# Side-chain substitutions in a nanobody modelled against a GreA/GreB C-terminal domain-containing protein

An aspartate projects from a β-strand of the target, placing a negative charge among leucine, valine and threonine side chains. This patch is the site addressed here by a nanobody (VHH), and it belongs to a transcription elongation factor GreA/GreB C-terminal domain-containing protein from Acidobacteriota. All structures and outcomes below are computed predictions, and no binding has been measured.

Target sequence: MATTYEEGQHVKHGQYGLGTILASDDERTAIDFVQHGTKKFVTSMVVLELTDEAPAKKAKKPRRAAKAKK

Starting nanobody: QVQLVESGGALVQPGGSLRLSCAASGRTSSILSVRWYRQAPGKEREWVAYIRFRGGRKLYEDSVKGRFTISRDDARNTVYLQMNSLKPEDTAVYYCAATSFLEGELRDYWGQGTQVTVSS

Computed backbone of the complex, before any changes:
Amino acid sequence: MATTYEEGQHVKHGQYGLGTILASDDERTAIDFVQHGTKKFVTSMVVLELTDEAPAKKAKKPRRAAKAKK
Amino acid sequence: QVQLVESGGALVQPGGSLRLSCAASGRTSSILSVRWYRQAPGKEREWVAYIRFRGGRKLYEDSVKGRFTISRDDARNTVYLQMNSLKPEDTAVYYCAATSFLEGELRDYWGQGTQVTVSS
């Protein structure tokens, strides 16, 4: 799939939910997650779904994400 | 680097309105996005609203959609949270946080919080 992402792309991560790409190169991808703030990933290993305007219907579904929040 | 100060919290009756401010100082041109969170007594901090500066995308937690509006005044380096139709369950300390890119580093900065109380 894409080896890098562009700043401003909207993404969804299975654990952290909705975010926006801040920077991406061959090694690292930094994402500003709407609910969780900045996280960095190894670009070749991160699994992301590109989304443009896919708001979570129930953003407060805390079971998996909210326990890791903070 | 970047300092954030929230203000505007007050005691208000149900159905009332408040506007919170998150004033930024320091290297404010490095700010990429701002989020509001809130924390009620005995509860975990929860996300409320988000604005990305480039493009102006705004996102809200479901329980505040249609009642709260996040906005930005770039000239004043301030992000606002307009809160309308307030309910007792909106009672909390409200915090703003900014994501910043400065000298090759991505960082999050937090304000100290402002108290909002919605009570008869």

Numbering is sequential along each chain and follows no antibody convention. In the starting model, binder S33, R35, Y50 and T99 converge on the aspartate, target D32. Binder framework residues Y37 and W47 hydrogen bond to the backbone of the adjoining target loop, at Q35 and V34 respectively. Each variant is compared with its parent, the best design up to that point.

## S33R

S33R, in CDR1, underperforms the parent in silico. The serine hydrogen bonds to target D32, whereas the arginine variant cannot be placed reliably. Arginine complements the charge of aspartate, but it may be too long for a space that suits serine.

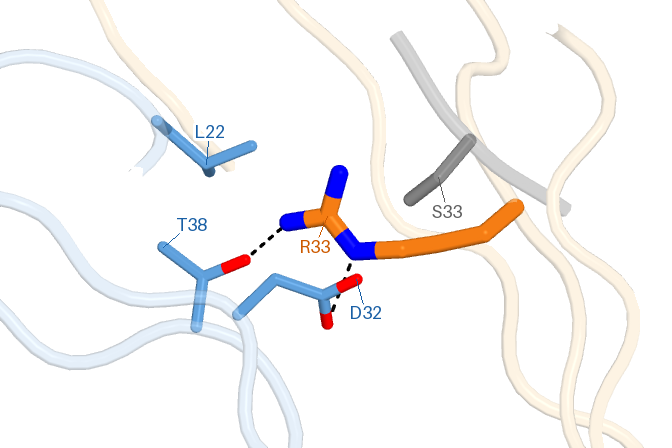
S33R beside target L22, D32 and T38, with the old side chain in gray, the new one in orange and target residues in blue. In every panel, a dashed line is a polar contact in that particular model; the discussion ignores those that don't recur across predictions.

## R35H

With R35H, also in CDR1, predicted binding is reduced. The parent's arginine forms a salt bridge with target D32, and the variant yields no dependable complex. Histidine is shorter and mostly uncharged at neutral pH, so it probably cannot sustain that pairing.

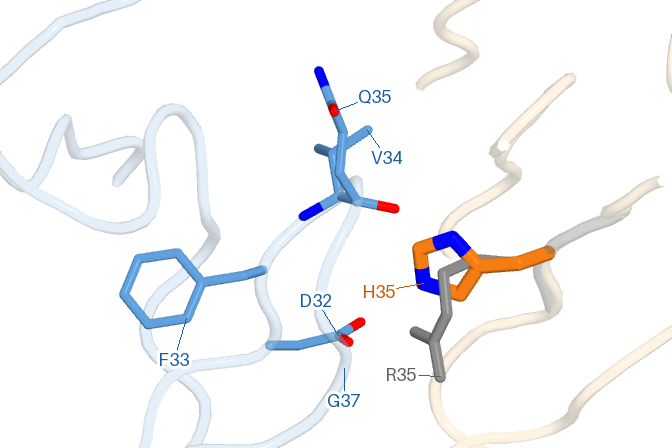
R35H superimposed on the parent's pose, with target D32, F33, V34, Q35 and G37.

## T99I

The CDR3 substitution T99I is inferior by the score. Threonine rests against target D32 and hydrogen bonds to it, while the variant's placement is uncertain. Isoleucine keeps the β-branched shape but replaces the hydroxyl with a larger hydrocarbon group, a likely mismatch for a carboxylate.

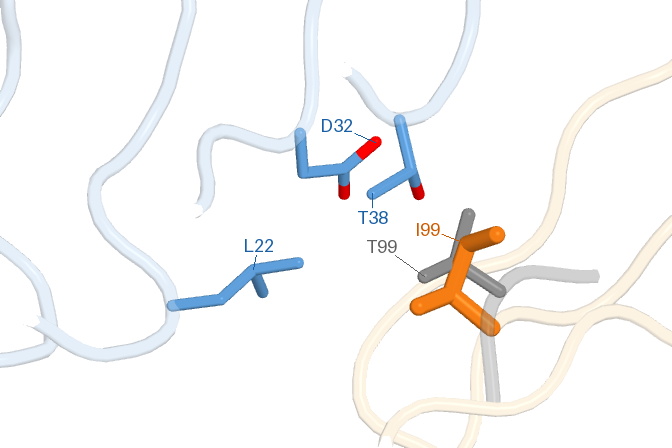
T99I with target L22, D32 and T38.

## R35N

The modelled interface deteriorates with R35N in CDR1. No trustworthy arrangement emerges to show what replaces the salt bridge to target D32. Asparagine can donate hydrogen bonds, so the result suggests that polarity without arginine's reach and charge is insufficient.

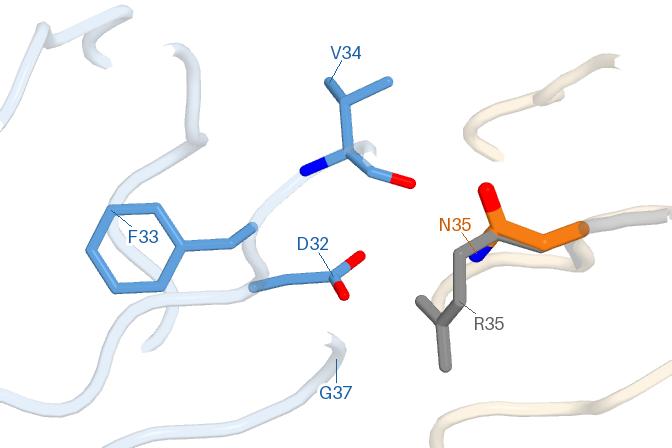
R35N laid over the parent's pose, near target D32, F33, V34 and G37.

## Y50V

Y50V, in CDR2, reduces predicted binding. Tyrosine hydrogen bonds to target D32 and lies against both that residue and target V34. The variant's contacts are unresolved, but a short valine with no hydroxyl is unlikely to serve both roles.

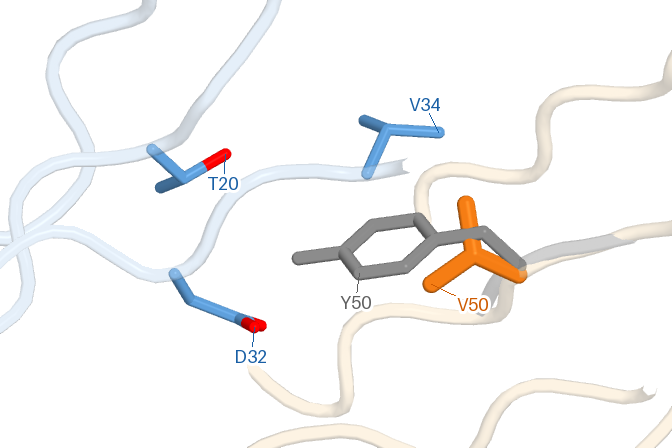
Y50V overlaid on the parent's pose, with target T20, D32 and V34.

## D108L

The variant carrying D108L in CDR3 underperforms in silico. The binder's aspartate hydrogen bonds to the backbone and side chain of target T38, a strand residue. Leucine's side chain can make neither bond, which may explain why the model settles on no convincing orientation.

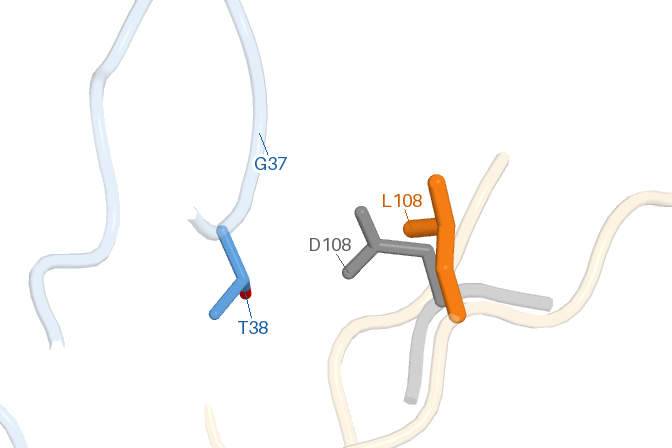
D108L next to target G37 and T38.

## T99H

Predicted binding is reduced by T99H in CDR3. The parent's threonine makes a close, hydrogen-bonded contact with target D32, and the variant is too uncertainly positioned for comparison. Histidine can also hydrogen bond, but its ring probably needs more room and a different geometry.

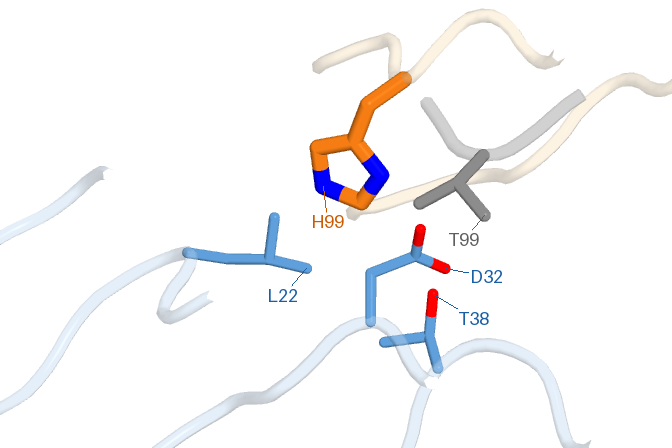
T99H alongside target L22, D32 and T38.

## R35F

By the score, R35F in CDR1 is inferior to the parent. It removes the charged partner of target D32 and leaves the complex poorly defined. Phenylalanine supplies bulk, but its nonpolar ring would do little to compensate a carboxylate that is being shielded from water.

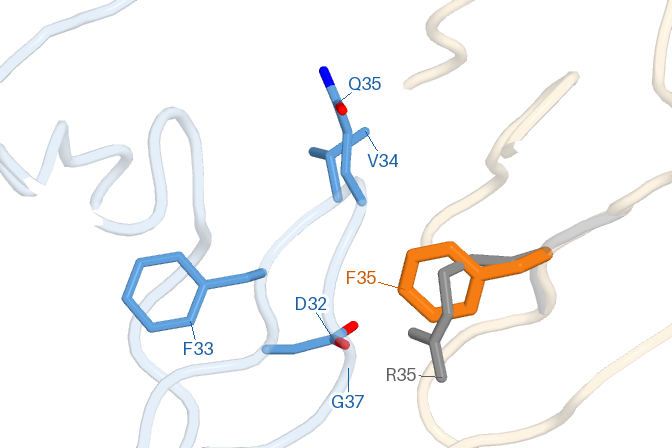
R35F placed on the parent's pose, with target D32, F33, V34, Q35 and G37.

## L106W

With L106W in CDR3, the modelled interface deteriorates. Leucine lies against target L22 and T38, whereas no contacts can be assigned securely to tryptophan. Both side chains are hydrophobic, so crowding of the strand surface by the large indole is a plausible cause.

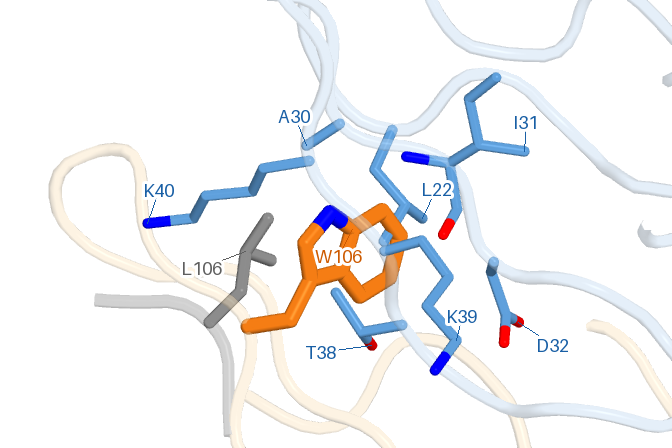
L106W superimposed on the parent's pose, with target L22, A30, I31, D32, T38, K39 and K40.

## R35K

R35K, in CDR1, underperforms in silico. Lysine retains the positive charge that arginine brings to target D32, yet the variant has no well-supported binding mode. The salt bridge may therefore depend on arginine's longer reach and flat guanidinium group, which matches a carboxylate especially well.

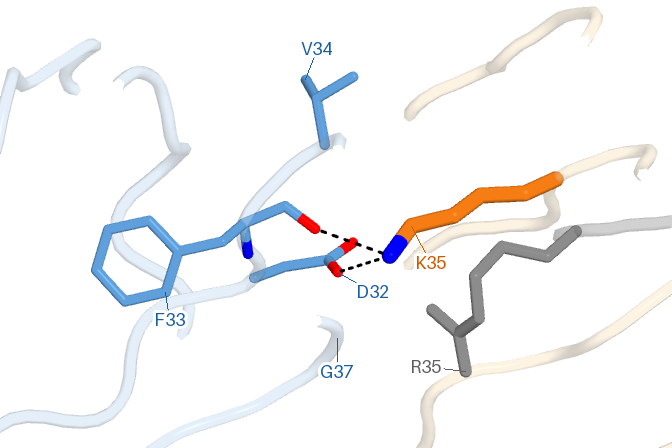
R35K with target D32, F33, V34 and G37.

## Y50M

The CDR2 variant Y50M is inferior by the score. Tyrosine spans target D32 and V34, while the position of methionine remains undetermined. A flexible thioether could suit the valine, but it presumably cannot replace the hydrogen bond to the aspartate.

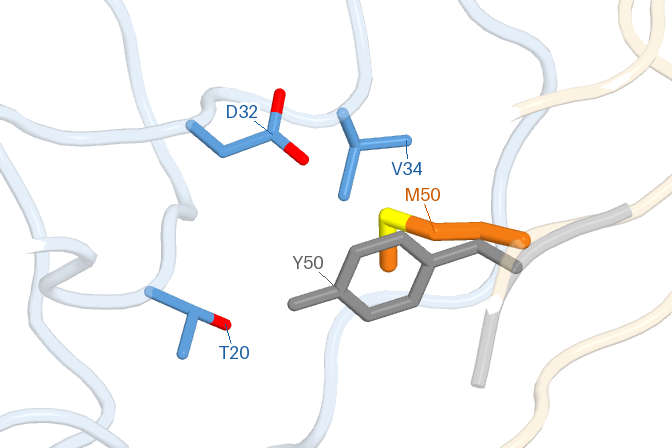
Y50M near target T20, D32 and V34.

## R35I

R35I in CDR1 reduces predicted binding, and the starting design remains the parent. Isoleucine cannot form the salt bridge to target D32, and no reliable complex results. Together with histidine, asparagine, phenylalanine and lysine, it points to a specific preference for arginine.

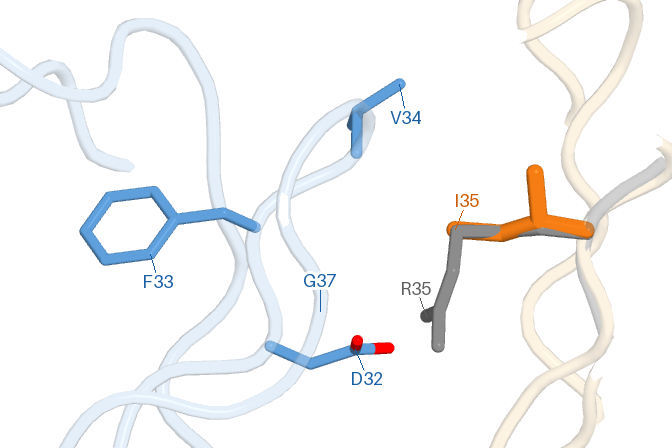
R35I laid over the parent's pose, with target D32, F33, V34 and G37.

## L32V

L32V, in CDR1, outperforms the parent in silico by a wide margin. The binder's leucine rests on target L22, whereas valine only grazes target L22 and D32. Contacts also change in CDR3: binder F101 now meets target L22 and A23, binder T99 gains contact with target T38, and binder L106 no longer lies against target L22.

The benefit thus appears indirect, with the smaller side chain perhaps letting the ring of binder F101 settle on a nonpolar patch of the target. L32V is carried forward as the new parent.

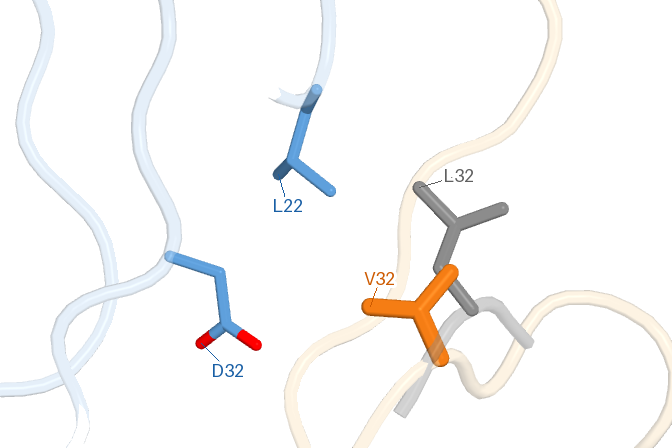
Binder substitution L32V with target L22 and D32.

## D108T

On the L32V parent, D108T in CDR3 is inferior by the score. Aspartate sits against target T38 and hydrogen bonds to its backbone and side chain, but threonine makes only glancing contact. Elsewhere, binder L106 regains target L22 and binder Y50 loses its close packing with target D32. Since leucine also underperforms here, the carboxylate seems to accept these hydrogen bonds in a way that neither replacement matches.

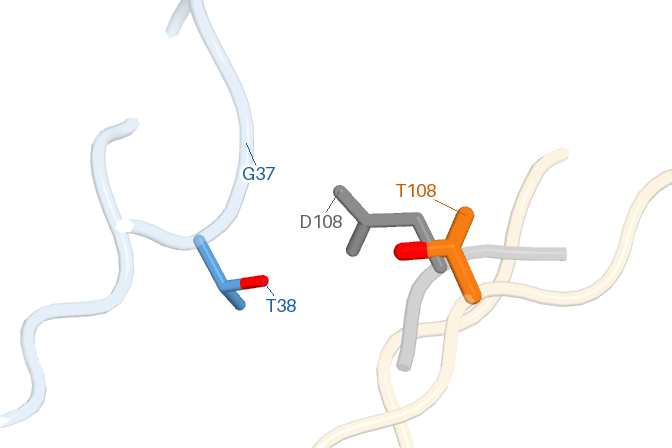
D108T beside target G37 and T38.

## L106A

Predicted binding is greatly improved when L106A, in CDR3, is added to L32V. Leucine contacts target T38 and K40 in this parent, and alanine keeps only the former. Binder D108 gains contact with target G37, while binder T99 loses its contact with target T38.

A methyl group may allow CDR3 to sit more comfortably along the strand, a reading consistent with the poorer result for tryptophan, although these modest contact changes do not fully explain so large a gain. L32V+L106A becomes the parent.

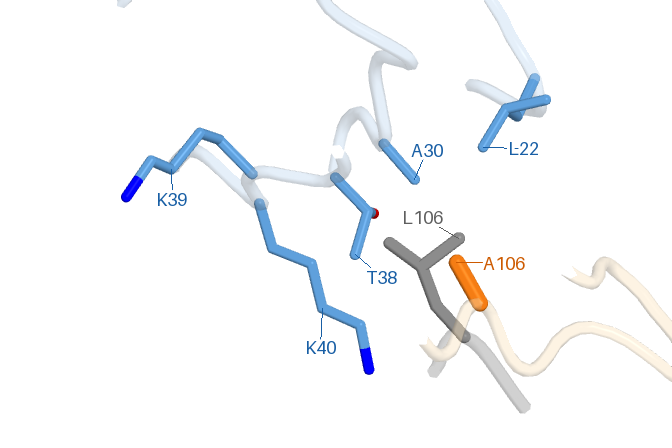
L106A with target L22, A30, T38, K39 and K40.

## R57H

R57H, in CDR2, leaves predicted binding essentially unchanged. Arginine lies against target H10 and hydrogen bonds to it, and histidine makes the same kinds of contact with target E53 instead. The exchange of partners appears roughly even, and the substitution is not retained.

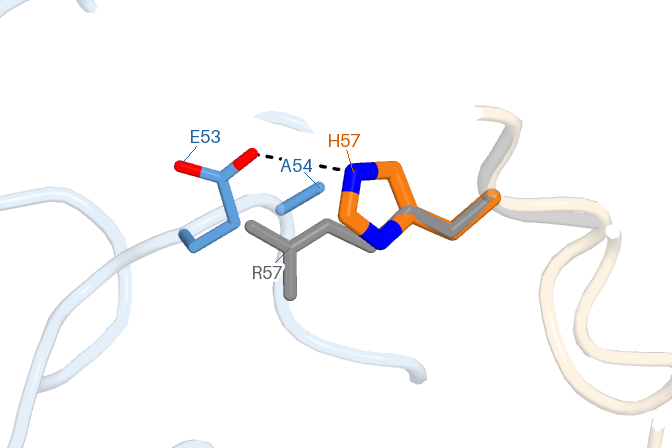
R57H with target E53 and A54, the parent being superimposed on the variant's pose.

## T99F

The modelled interface deteriorates sharply with T99F in CDR3. The parent's threonine is tucked against target D32 and hydrogen bonded to it, while the variant cannot be oriented with any certainty. Like isoleucine and histidine, phenylalanine is larger and lacks a hydroxyl, so crowding and loss of the bond may both contribute.

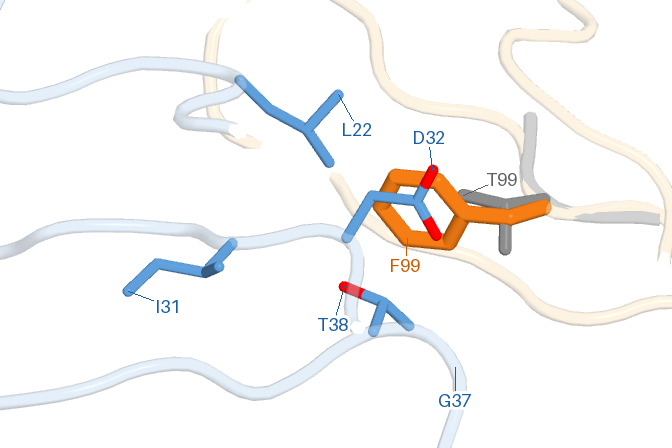
T99F overlaid on the parent's pose, with target L22, I31, D32, G37 and T38.

## Y50L

Y50L, in CDR2, is far inferior to the parent by the score. Leucine preserves tyrosine's contact with target V34 but loses the hydrogen bond to target D32, and the nanobody shifts. Binder R35 gains hydrogen bonds to the backbone of target F33 and V34, binder R52 bonds to target T20, and binder D108 loses contact with target G37. The new bonds apparently do not compensate. As with valine and methionine, nonpolar character seems insufficient, though these variants do not separate the value of tyrosine's hydroxyl from that of its ring.

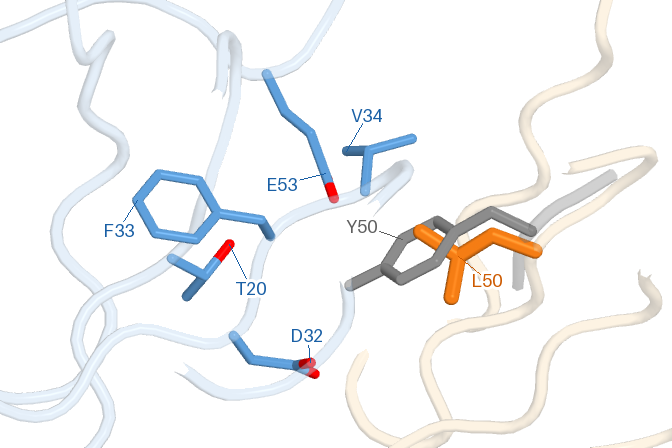
Y50L with target T20, D32, F33, V34 and E53.

## L32V+L106A

The best design overall is L32V+L106A, which far outperforms the starting nanobody in silico. Its interface is predicted with moderate confidence.

Final nanobody: QVQLVESGGALVQPGGSLRLSCAASGRTSSIVSVRWYRQAPGKEREWVAYIRFRGGRKLYEDSVKGRFTISRDDARNTVYLQMNSLKPEDTAVYYCAATSFLEGEARDYWGQGTQVTVSS

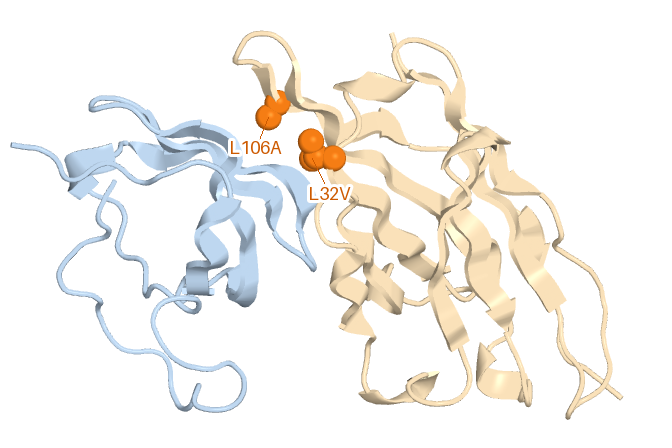
The whole L32V+L106A complex, with the target in pale blue, the binder in pale orange and the substituted side chains as orange spheres.

The predictions favor a binder that surrounds target D32 with closely fitted polar groups: arginine at binder position 35, small hydroxyl side chains at 33 and 99, and tyrosine at 50. They also favor aspartate at binder position 108, facing the backbone of target T38. Around these positions, binder Y37, W47 and L59 engage the target loop at V34 and Q35, binder F101 covers target L22 and A23, and binder E105 pairs with target K40, although no variant tests these residues directly. Binder position 57 tolerates either arginine or histidine.

Near target L22 and T38, the predictions favor small nonpolar side chains, valine at binder position 32 and alanine at 106, even though each touches less of the target than the leucine it replaces. The changes they disfavor are added bulk at binder positions 33, 99 and 106, nonaromatic hydrophobic residues at 50, loss of the carboxylate at 108, and replacement of R35, even by lysine.